The target was a DUF2283 domain-containing protein from Cyanobacteriota.

Target sequence: MAVVEESLDYLKFVPLLQDLPKRPFLLLYDAEADVLYIDFHNPPISSDDTELTDDDVVIRYGENDEVVGLTVLHAGDRPLPKLA

Starting antibody Fv, numbered sequentially along each chain: VH: QVELVQSGAEVKKPGESLKISCKGSGYGKSVLYIGWVRQAPGKGLEWMGIILVQKSVIRYSPSFQGQVTISADKSISTAYLQWSSLKASDTAMYYCARANLTGYLYYLDYWGQGTLVTVSS VL: DIALTQPASVSGSPGQSITISCTGTSSDIGGYSYVSWYQQHPGKAPKLMIYEDSKRPSGVSNRFSGSKSGNTASLTISGLQAEDEADYYCSSTGGSFFTGVFGGGTKLTVL

Computed backbone of the complex, before any changes:
């Protein structure tokens, strides 16, 4: 029962999904490091190159400059997006 | 081509402090993740932790949390492994390695030459 | 505190094929994880041989192959040669710890 209640807490982000690109993604949050991993393939694929943005996001590029994932640093410090 | 160069071997006594280094080059504008790996004499490899050098984002293996300090100086592309008070059981070869990430998954594709740390009375 | 299980040693003759196993659990090898394999000759740093379960880095002989089924990963070396004599470690990064875990290592002897 306690595990079920904790699992339902993930519903808090459901309203944010409507404005995202229509493609599958995987999320993993490392609370100890405050890093969110977003991957656009299942299973995730390796990157050939990376770019660290001024906003503390590592863009991970696969073959042919495909964005295969994002590594979001300081994820918990980010402002909540405006919901439409 | 990524290259990792570690500081030289150390001979220390119990209770002394130590900081060893791992300098990376050849990664261009990409991020540099450095993992530290311990190998006690005649033993296997053990994960110690990983750091994103540019932002000092650190993750320790549970076995090493609180036992060592991992840090970095991004201005010189260098990661560090540090002990405040060495024990004889810290005698080991210490490798640094570049982690290539597949999301939160990674593998160690370039390795430093190792730093032998000997702690004896 | 998850340890990956490898045999302590394996042996084979030149030209034979051998397989080194790496067994974990559904939370490390059997789950959302990738296994990598490292070769270490005496006195040398480890070298990446296999990543993402079955991929070979550039410069690694196609005699080395990796696979994974259930909770077990395998490294297969075909056409054994004397220089293949080394220690071999598996590693998984898909467990509850983002730093990964190594297997205990396997000493390969070529007889």
């Amino acid at each position: 029962m306690a595990v079920v209640e904790e699992s339902l807490d993930y519903l808090k982000f459901v309203p944010l999904l409507q404005d995202l690109p229509k493609r599958p993604f995987l999320l993993l949050y490392d609370a100890e490091a405050d890093v969110l991993y977003i991957d656009f393939h299942n299973p995730p694929i390796s990157s050939d190159d990376t770019e660290l943005t001024d906003d503390d996001v590592v863009i991970r590029y696969g073959e042919n400059d495909e964005v295969v994932g994002l590594t979001v640093l300081h994820a918990g410090d980010r402002p909540l997006p405006k919901l439409a | 081509q990524v290259e990792l160069v570690q500081s030289g071997a150390e001979v220390k006594k119990p209770g002394e402090s130590l900081k060893i280094s791992c300098k990376g080059s050849g990664y261009g504008k990409s991020v540099l993740y450095i993992g530290w790996v311990r190998q006690a004499p005649g033993k296997g490899l053990e994960w110690m932790g990983i750091i994103l050098v540019q932002k000092s984002v650190i993750r320790y293996s549970p076995s090493f949390q609180g036992q060592v300090t991992i840090s970095a100086d991004k201005s010189i592309s260098t990661a560090y492994l540090q002990w405040s008070s060495l024990k004889a059981s810290d005698t080991a070869m210490y490798y640094c390695a570049r982690a290539n990430l597949t999301g939160y998954l990674y593998y160690l594709d370039y390795w430093g030459q190792g730093t032998l740390v000997t702690v004896s009375s | 505190d998850i340890a990956l299980t490898q045999p302590a040693s394996v042996s084979g003759s030149p030209g034979q094929s051998i397989t080194i196993s790496c067994t974990g659990t559904s939370s490390d090898i059997g789950g959302y994880s990738y296994v990598s394999w490292y070769q270490q000759h005496p006195g040398k740093a480890p070298k990446l041989m296999i990543y993402e379960d079955s991929k070979r880095p550039s410069g690694v002989s196609n005699r080395f192959s990796g696979s994974k089924s259930g909770n077990t990963a395998s490294l297969t070396i075909s056409g054994l040669q004397a220089e293949d004599e080394a220690d071999y470690y598996c590693s998984s990064t898909g467990g509850s710890f983002f730093t990964g875990v190594f297997g205990g290592g396997t000493k390969l002897t070529v007889l």

All structures, and each mutation's effect on binding, were computed rather than measured.

## Trial 1: VL p.Phe98Met

VL Phe98, in CDR-L3, rested against target Asp30. Replacing it with methionine was predicted to leave the stability of the complex about the same, so the starting design remained the template. The methionine lay against target Tyr37 instead, as did the neighbouring VL Phe97, apparently an even trade.

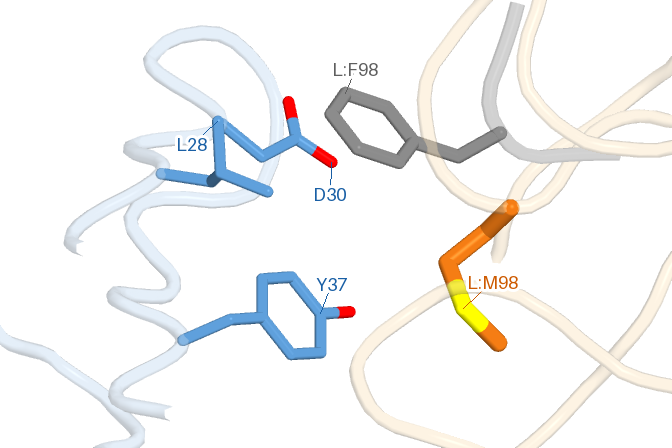
VL p.Phe98Met, with the old side chain in gray, the new one in orange, and target Leu28, Asp30 and Tyr37 in blue. Here and below, any dashes link polar atoms that lie close in one sampled model; the text follows the consensus of the predictions, so the two can differ.

## Trial 2: VH p.Leu101Met

In CDR-H3, VH Leu101 only grazed target Tyr37, Ser46 and Ser47. Methionine was predicted to stabilize the complex and entered the template. It merely brushed target Ser47, so the contacts did not explain the gain, although an unbranched side chain may have been easier to accommodate.

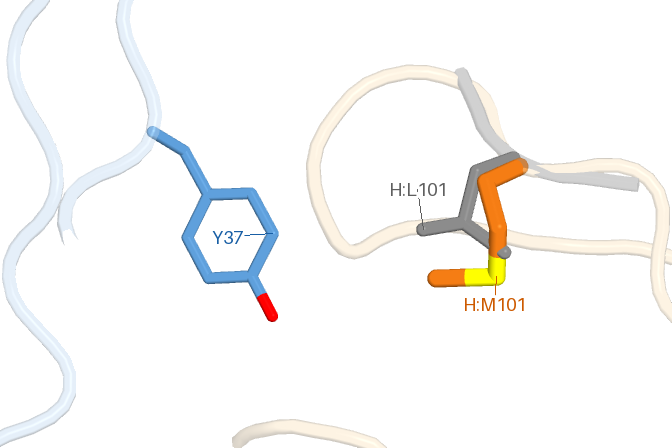
VH p.Leu101Met beside target Tyr37.

## Trial 3: VL p.Ser96Lys

VL Ser96, in CDR-L3, had no consistent contact with the target. Lysine made no appreciable difference to predicted stability and was not kept. It found no partner either. Elsewhere, VH gained polar contacts with target Asp48, perhaps offset by losses at target Leu28, Asp49 and Thr50.

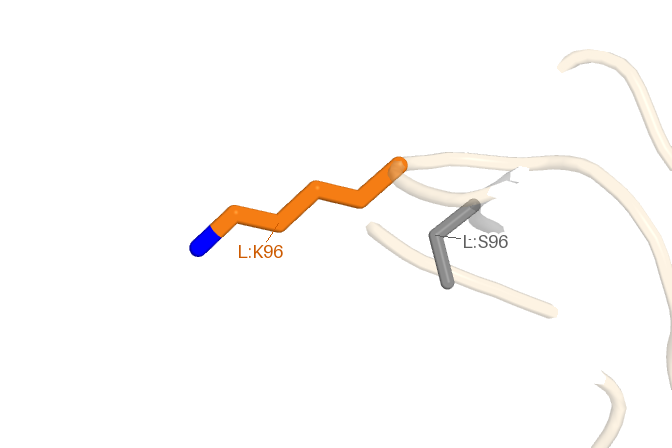
VL p.Ser96Lys, with no target residue near enough to draw.

## Trial 4: VH p.Lys29Asn

VH Lys29, in CDR-H1, made glancing contact with target Thr50. With asparagine, the complex was predicted to be about as stable, and the template stood. The new residue touched the threonine just as lightly, suggesting that the lysine's length and charge had contributed little.

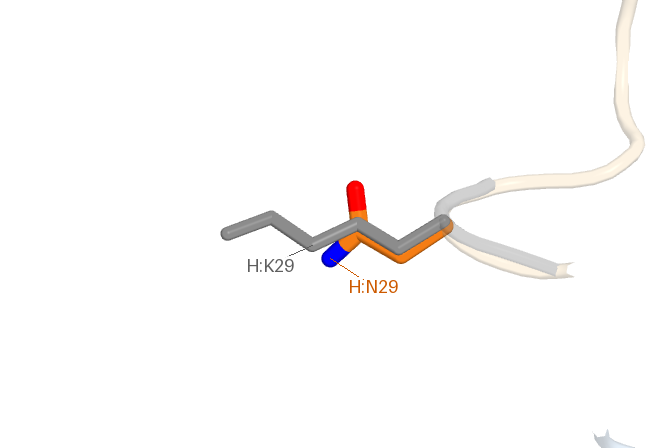
VH p.Lys29Asn, with no target residue within drawing range.

## Trial 5: VL p.Phe97Asn

The ring of VL Phe97, in CDR-L3, sat against target Leu28, Tyr29, Asp30 and Tyr37. Asparagine was predicted to be roughly neutral and was not carried forward. It held none of those contacts, but VH Ser30, Arg98 and Asn100 formed polar interactions with target Asp48, which may have compensated.

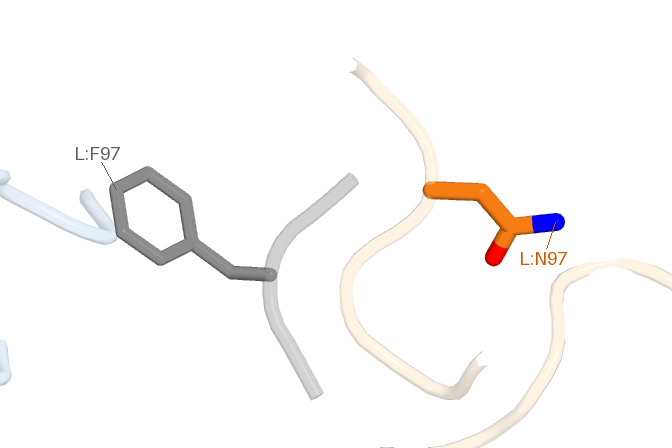
VL p.Phe97Asn, with the old binder overlaid on the new pose and no target residue close enough to show.

## Trial 6: VH p.Asn100Val

VH Asn100, in CDR-H3, scarcely reached target Ser47. The mutation to valine was predicted to stabilize the complex and joined VH Met101 in the template.

Valine fitted against target Ser47 and Asp48. VH Arg98 gained a salt bridge to that aspartate, and VH Ser30 switched its hydrogen bond from target Asp49 to the Asp48 backbone. The compact side chain probably seated this target loop well enough to outweigh a lost contact between VH Val31 and target Thr50, and the approach of VH Asp109 to the like charge of target Asp48.

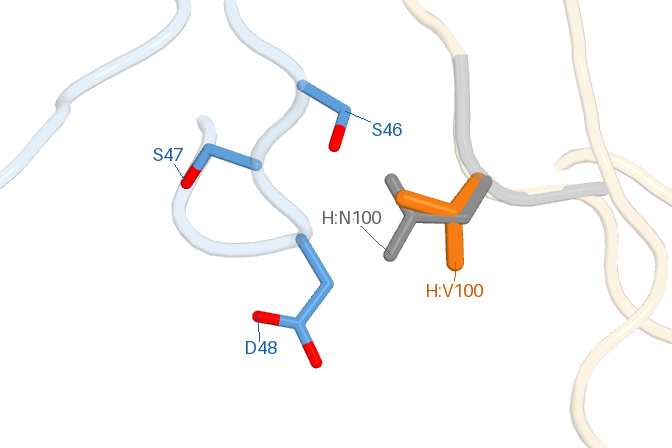
VH p.Asn100Val with target Ser46, Ser47 and Asp48.

## Trial 7: VH p.Lys55Leu

VH Lys55, in CDR-H2, lay along target Leu52, Asp56 and Leu73 and formed a salt bridge with the aspartate. Leucine was predicted to destabilize the complex, so the lysine stayed. Leucine touched the same residues but could not pair with the carboxylate, making the missing salt bridge the likely cause.

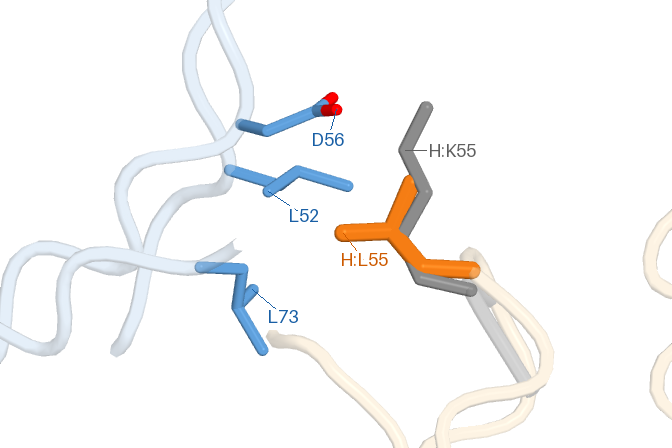
VH p.Lys55Leu among target Leu52, Asp56 and Leu73.

## Trial 8: VH p.Gly103Lys

VH Gly103, in CDR-H3, skimmed target Tyr37, Asp39 and Arg60. Lysine was predicted to destabilize the complex severely and was discarded. The variant could not be placed reliably on the target, so its contacts were unknown. A long side chain may simply have had no room there.

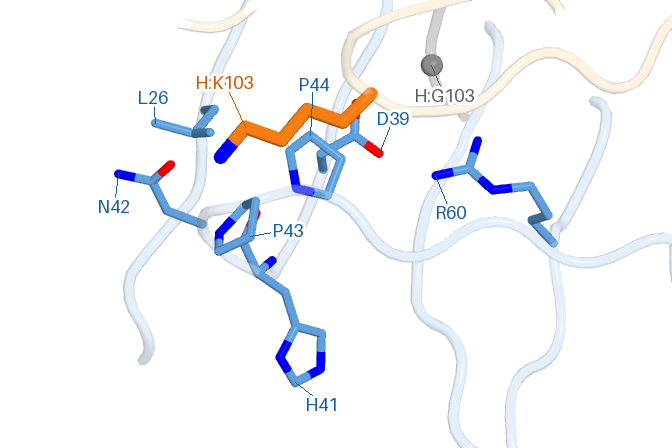
VH p.Gly103Lys overlaid on the earlier design's pose, with target residues including Leu26, Asp39, Pro44 and Arg60.

## Trial 9: VL p.Tyr32Met

In CDR-L1, VL Tyr32 leaned on target Leu28 and Pro44. Predicted stability hardly changed with methionine, and the template kept its tyrosine. Methionine made no lasting target contact, which suggested that the ring's packing was dispensable.

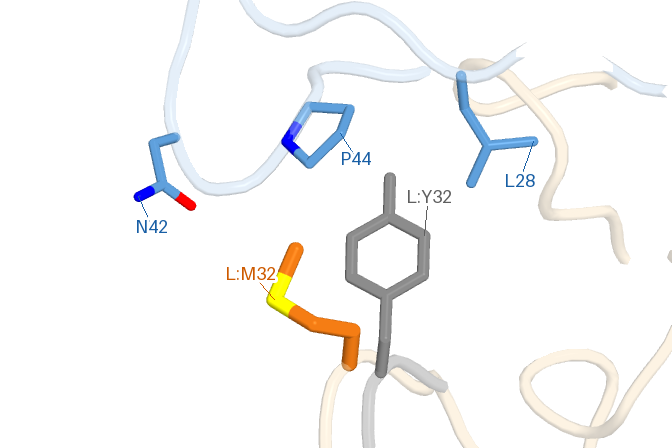
VL p.Tyr32Met near target Leu28, Asn42 and Pro44.

## Trial 10: VL p.Phe97Asn

This mutation recurred on the template that now carried VH Val100, where VL Phe97 still touched target Leu28, Tyr29, Asp30 and Tyr37. Again it was predicted to neither stabilize nor destabilize the complex, and it was not adopted. Asparagine lost those contacts while VL Phe98 settled against target Asp30, perhaps partly standing in for its neighbour.

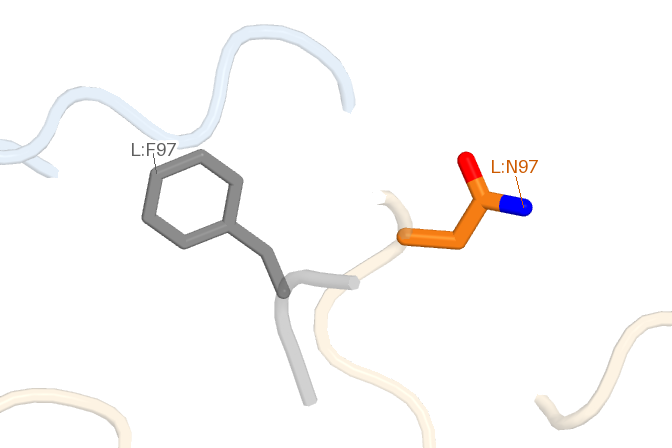
VL p.Phe97Asn, with the old binder superposed on the new pose and no target residue near enough to draw.

## Trial 11: VH p.Tyr33Asp

VH Tyr33, in CDR-H1, had only marginal contact with target Val58 and Thr71. Aspartate was predicted to destabilize the complex greatly and was dropped. No trustworthy binding geometry emerged. Burying a charge near these uncharged residues may have been costly, or the ring may have supported the antibody's own loops.

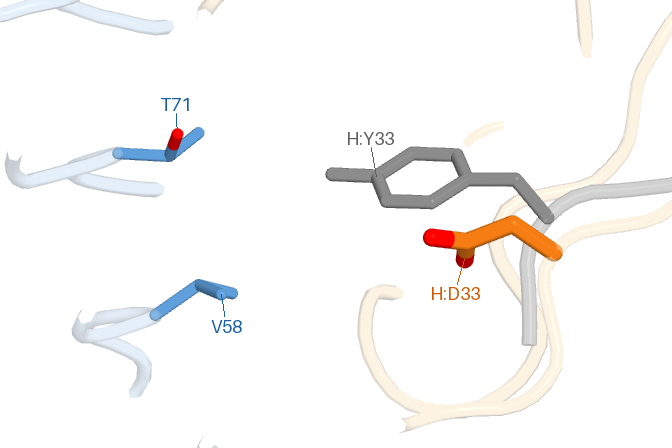
VH p.Tyr33Asp with target Val58 and Thr71.

## Trial 12: VH p.Gly103Val

VH Gly103, just within reach of target Tyr37, Asp39 and Arg60, was this time changed to valine. The mutation was predicted to destabilize the complex, and glycine remained. Valine did add packing against target Leu28, Tyr37 and Pro44. Taken with the lysine result, this suggested that the loop needed glycine's small size or backbone freedom more than extra contacts.

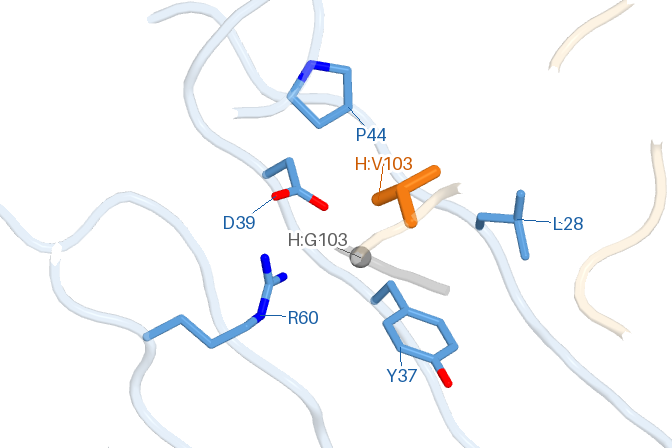
VH p.Gly103Val amid target Leu28, Tyr37, Asp39, Pro44 and Arg60.

## Trial 13: VL p.Phe98Ile

In this template, VL Phe98 lay against target Tyr37. Isoleucine left predicted stability essentially unchanged and was not retained. It only brushed target Asp30. As with methionine earlier, the position seemed not to require an aromatic ring.

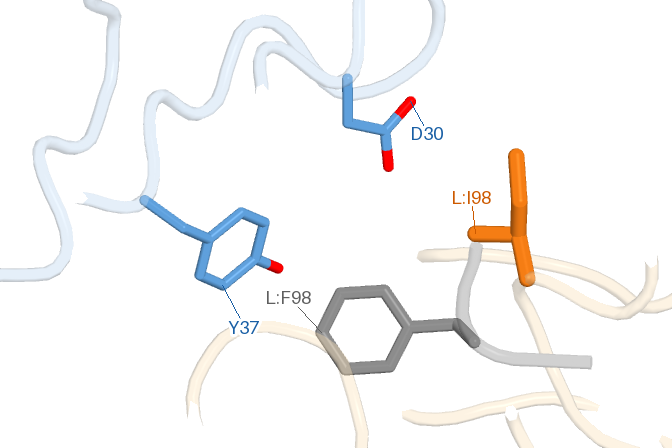
VL p.Phe98Ile beside target Asp30 and Tyr37.

## Trial 14: VH p.Val100Phe

VH Val100 was nestled against target Ser47 and Asp48. Enlarging it to phenylalanine was predicted to destabilize the complex, so valine stayed. The ring reached target Ser46 as well, but VH Ser30 lost its hydrogen bonds to the backbone of target Asp48 and Thr50, along with its packing against the threonine. The extra bulk probably disturbed the fit of CDR-H1.

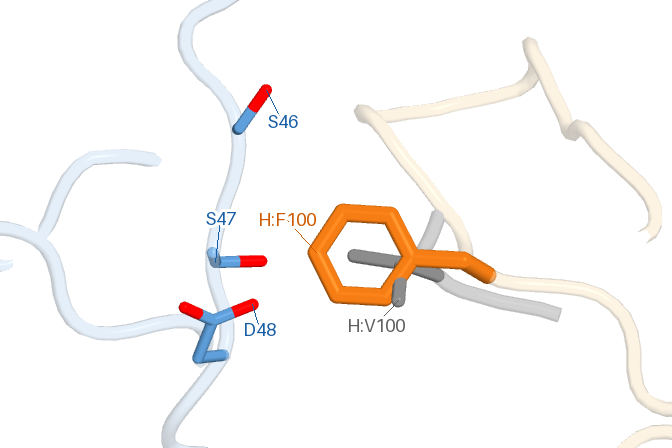
VH p.Val100Phe with target Ser46, Ser47 and Asp48.

## Trial 15: VH p.Thr102Ala

VH Thr102, in CDR-H3, contacted target Pro44, Ile45 and Ser46. Trimming it to alanine was predicted to stabilize the complex strongly, and this variant became the template.

Alanine still touched target Pro44 and Ser46, while VH Met101 gained a main-chain hydrogen bond with the backbone of target Ser47. VH Leu105 now met target Pro44 and VL Tyr34 met target Pro43, although VH Val31 lost contact with target Leu52. The smaller side chain probably let CDR-H3 settle closer to the target loop.

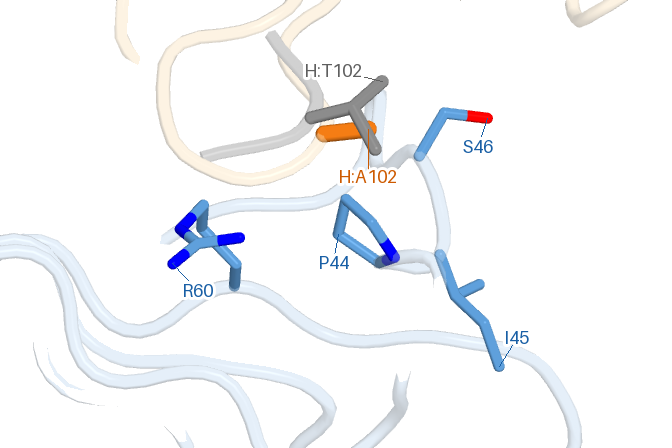
VH p.Thr102Ala with target Pro44, Ile45, Ser46 and Arg60.

## Trial 16: VH p.Tyr107Leu

VH Tyr107, in CDR-H3, rested on target Ser46. Leucine was predicted to destabilize the complex and was set aside. It hardly reached the serine, and VL Tyr32 lost contact with target Leu28, though VL Phe98 picked up target Asp30. Leucine probably lacked the reach and flat surface that the ring had offered.

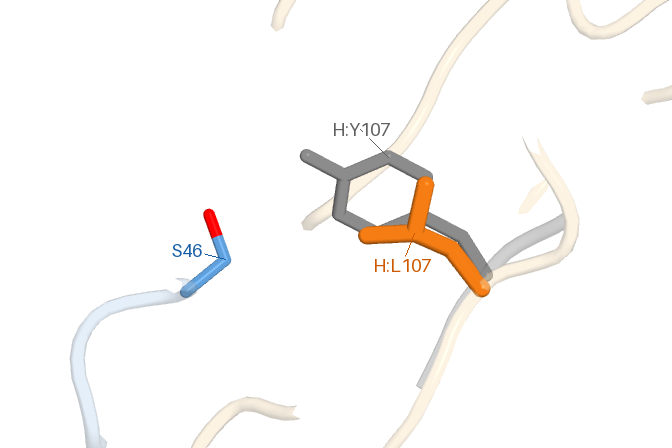
VH p.Tyr107Leu next to target Ser46.

## Trial 17: VH p.Val31Pro

VH Val31, in CDR-H1, hydrogen-bonded through its backbone to target Thr50 and touched target Val58. Proline was predicted to destabilize the complex and was not kept.

It contacted target Thr50, Glu51, Leu52 and Val58, and the VH Met101 backbone gained a hydrogen bond to target Arg60. However, the bond to target Thr50 disappeared, consistent with proline's lack of an amide hydrogen, and VH Ser30 lost its bond to the backbone of target Asp48. Those losses probably outweighed the gains.

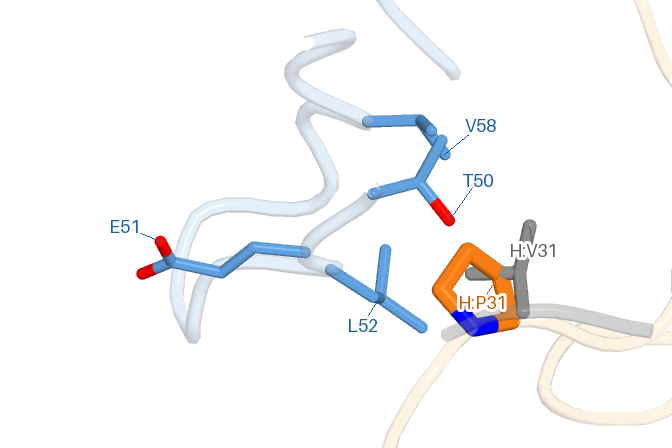
VH p.Val31Pro with target Thr50, Glu51, Leu52 and Val58.

## The final design and what the predictions favored

The best design carried VH p.Asn100Val, p.Leu101Met and p.Thr102Ala, all in CDR-H3. It was predicted to form a far more stable complex than the starting design, with moderate confidence in the modelled interface.

Final sequence: VH: QVELVQSGAEVKKPGESLKISCKGSGYGKSVLYIGWVRQAPGKGLEWMGIILVQKSVIRYSPSFQGQVTISADKSISTAYLQWSSLKASDTAMYYCARAVMAGYLYYLDYWGQGTLVTVSS VL: DIALTQPASVSGSPGQSITISCTGTSSDIGGYSYVSWYQQHPGKAPKLMIYEDSKRPSGVSNRFSGSKSGNTASLTISGLQAEDEADYYCSSTGGSFFTGVFGGGTKLTVL

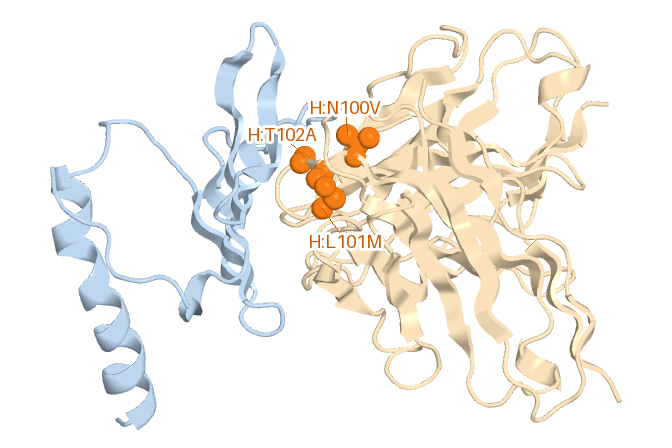
The whole final complex, with the target in pale blue, the binder in pale orange and the side chains that differ from the start as orange spheres.

The predictions favored a close fit to the target loop from Pro43 to Asp48. In VH, that meant compact valine at 100, flexible methionine at 101, small alanine at 102, glycine at 103 and an aromatic ring at 107. VL Tyr34 and Glu52, which were never varied, added hydrogen bonds to the same loop.

Along the target's strands, the predictions favored the hydrogen bonds of VH Ser30 and the Val31 backbone around target Thr50, tyrosine over aspartate at VH 33, and a positive charge at VH 55 facing target Asp56. Also present but untested were the salt bridges from VH Arg59 to target Asp30 and Glu32, and the packing of VH Tyr104 against target Leu28 and Tyr37. VL positions 32 and 96 to 98, and VH 29, tolerated the mutations tried without predicted benefit.

The changes to avoid, on these predictions, were a bulky ring at VH 100, a large or branched side chain at VH 103, proline at VH 31, aspartate at VH 33, and leucine at VH 55 or 107. Extra side-chain contact appeared to matter less than letting the backbones approach and keep their hydrogen bonds.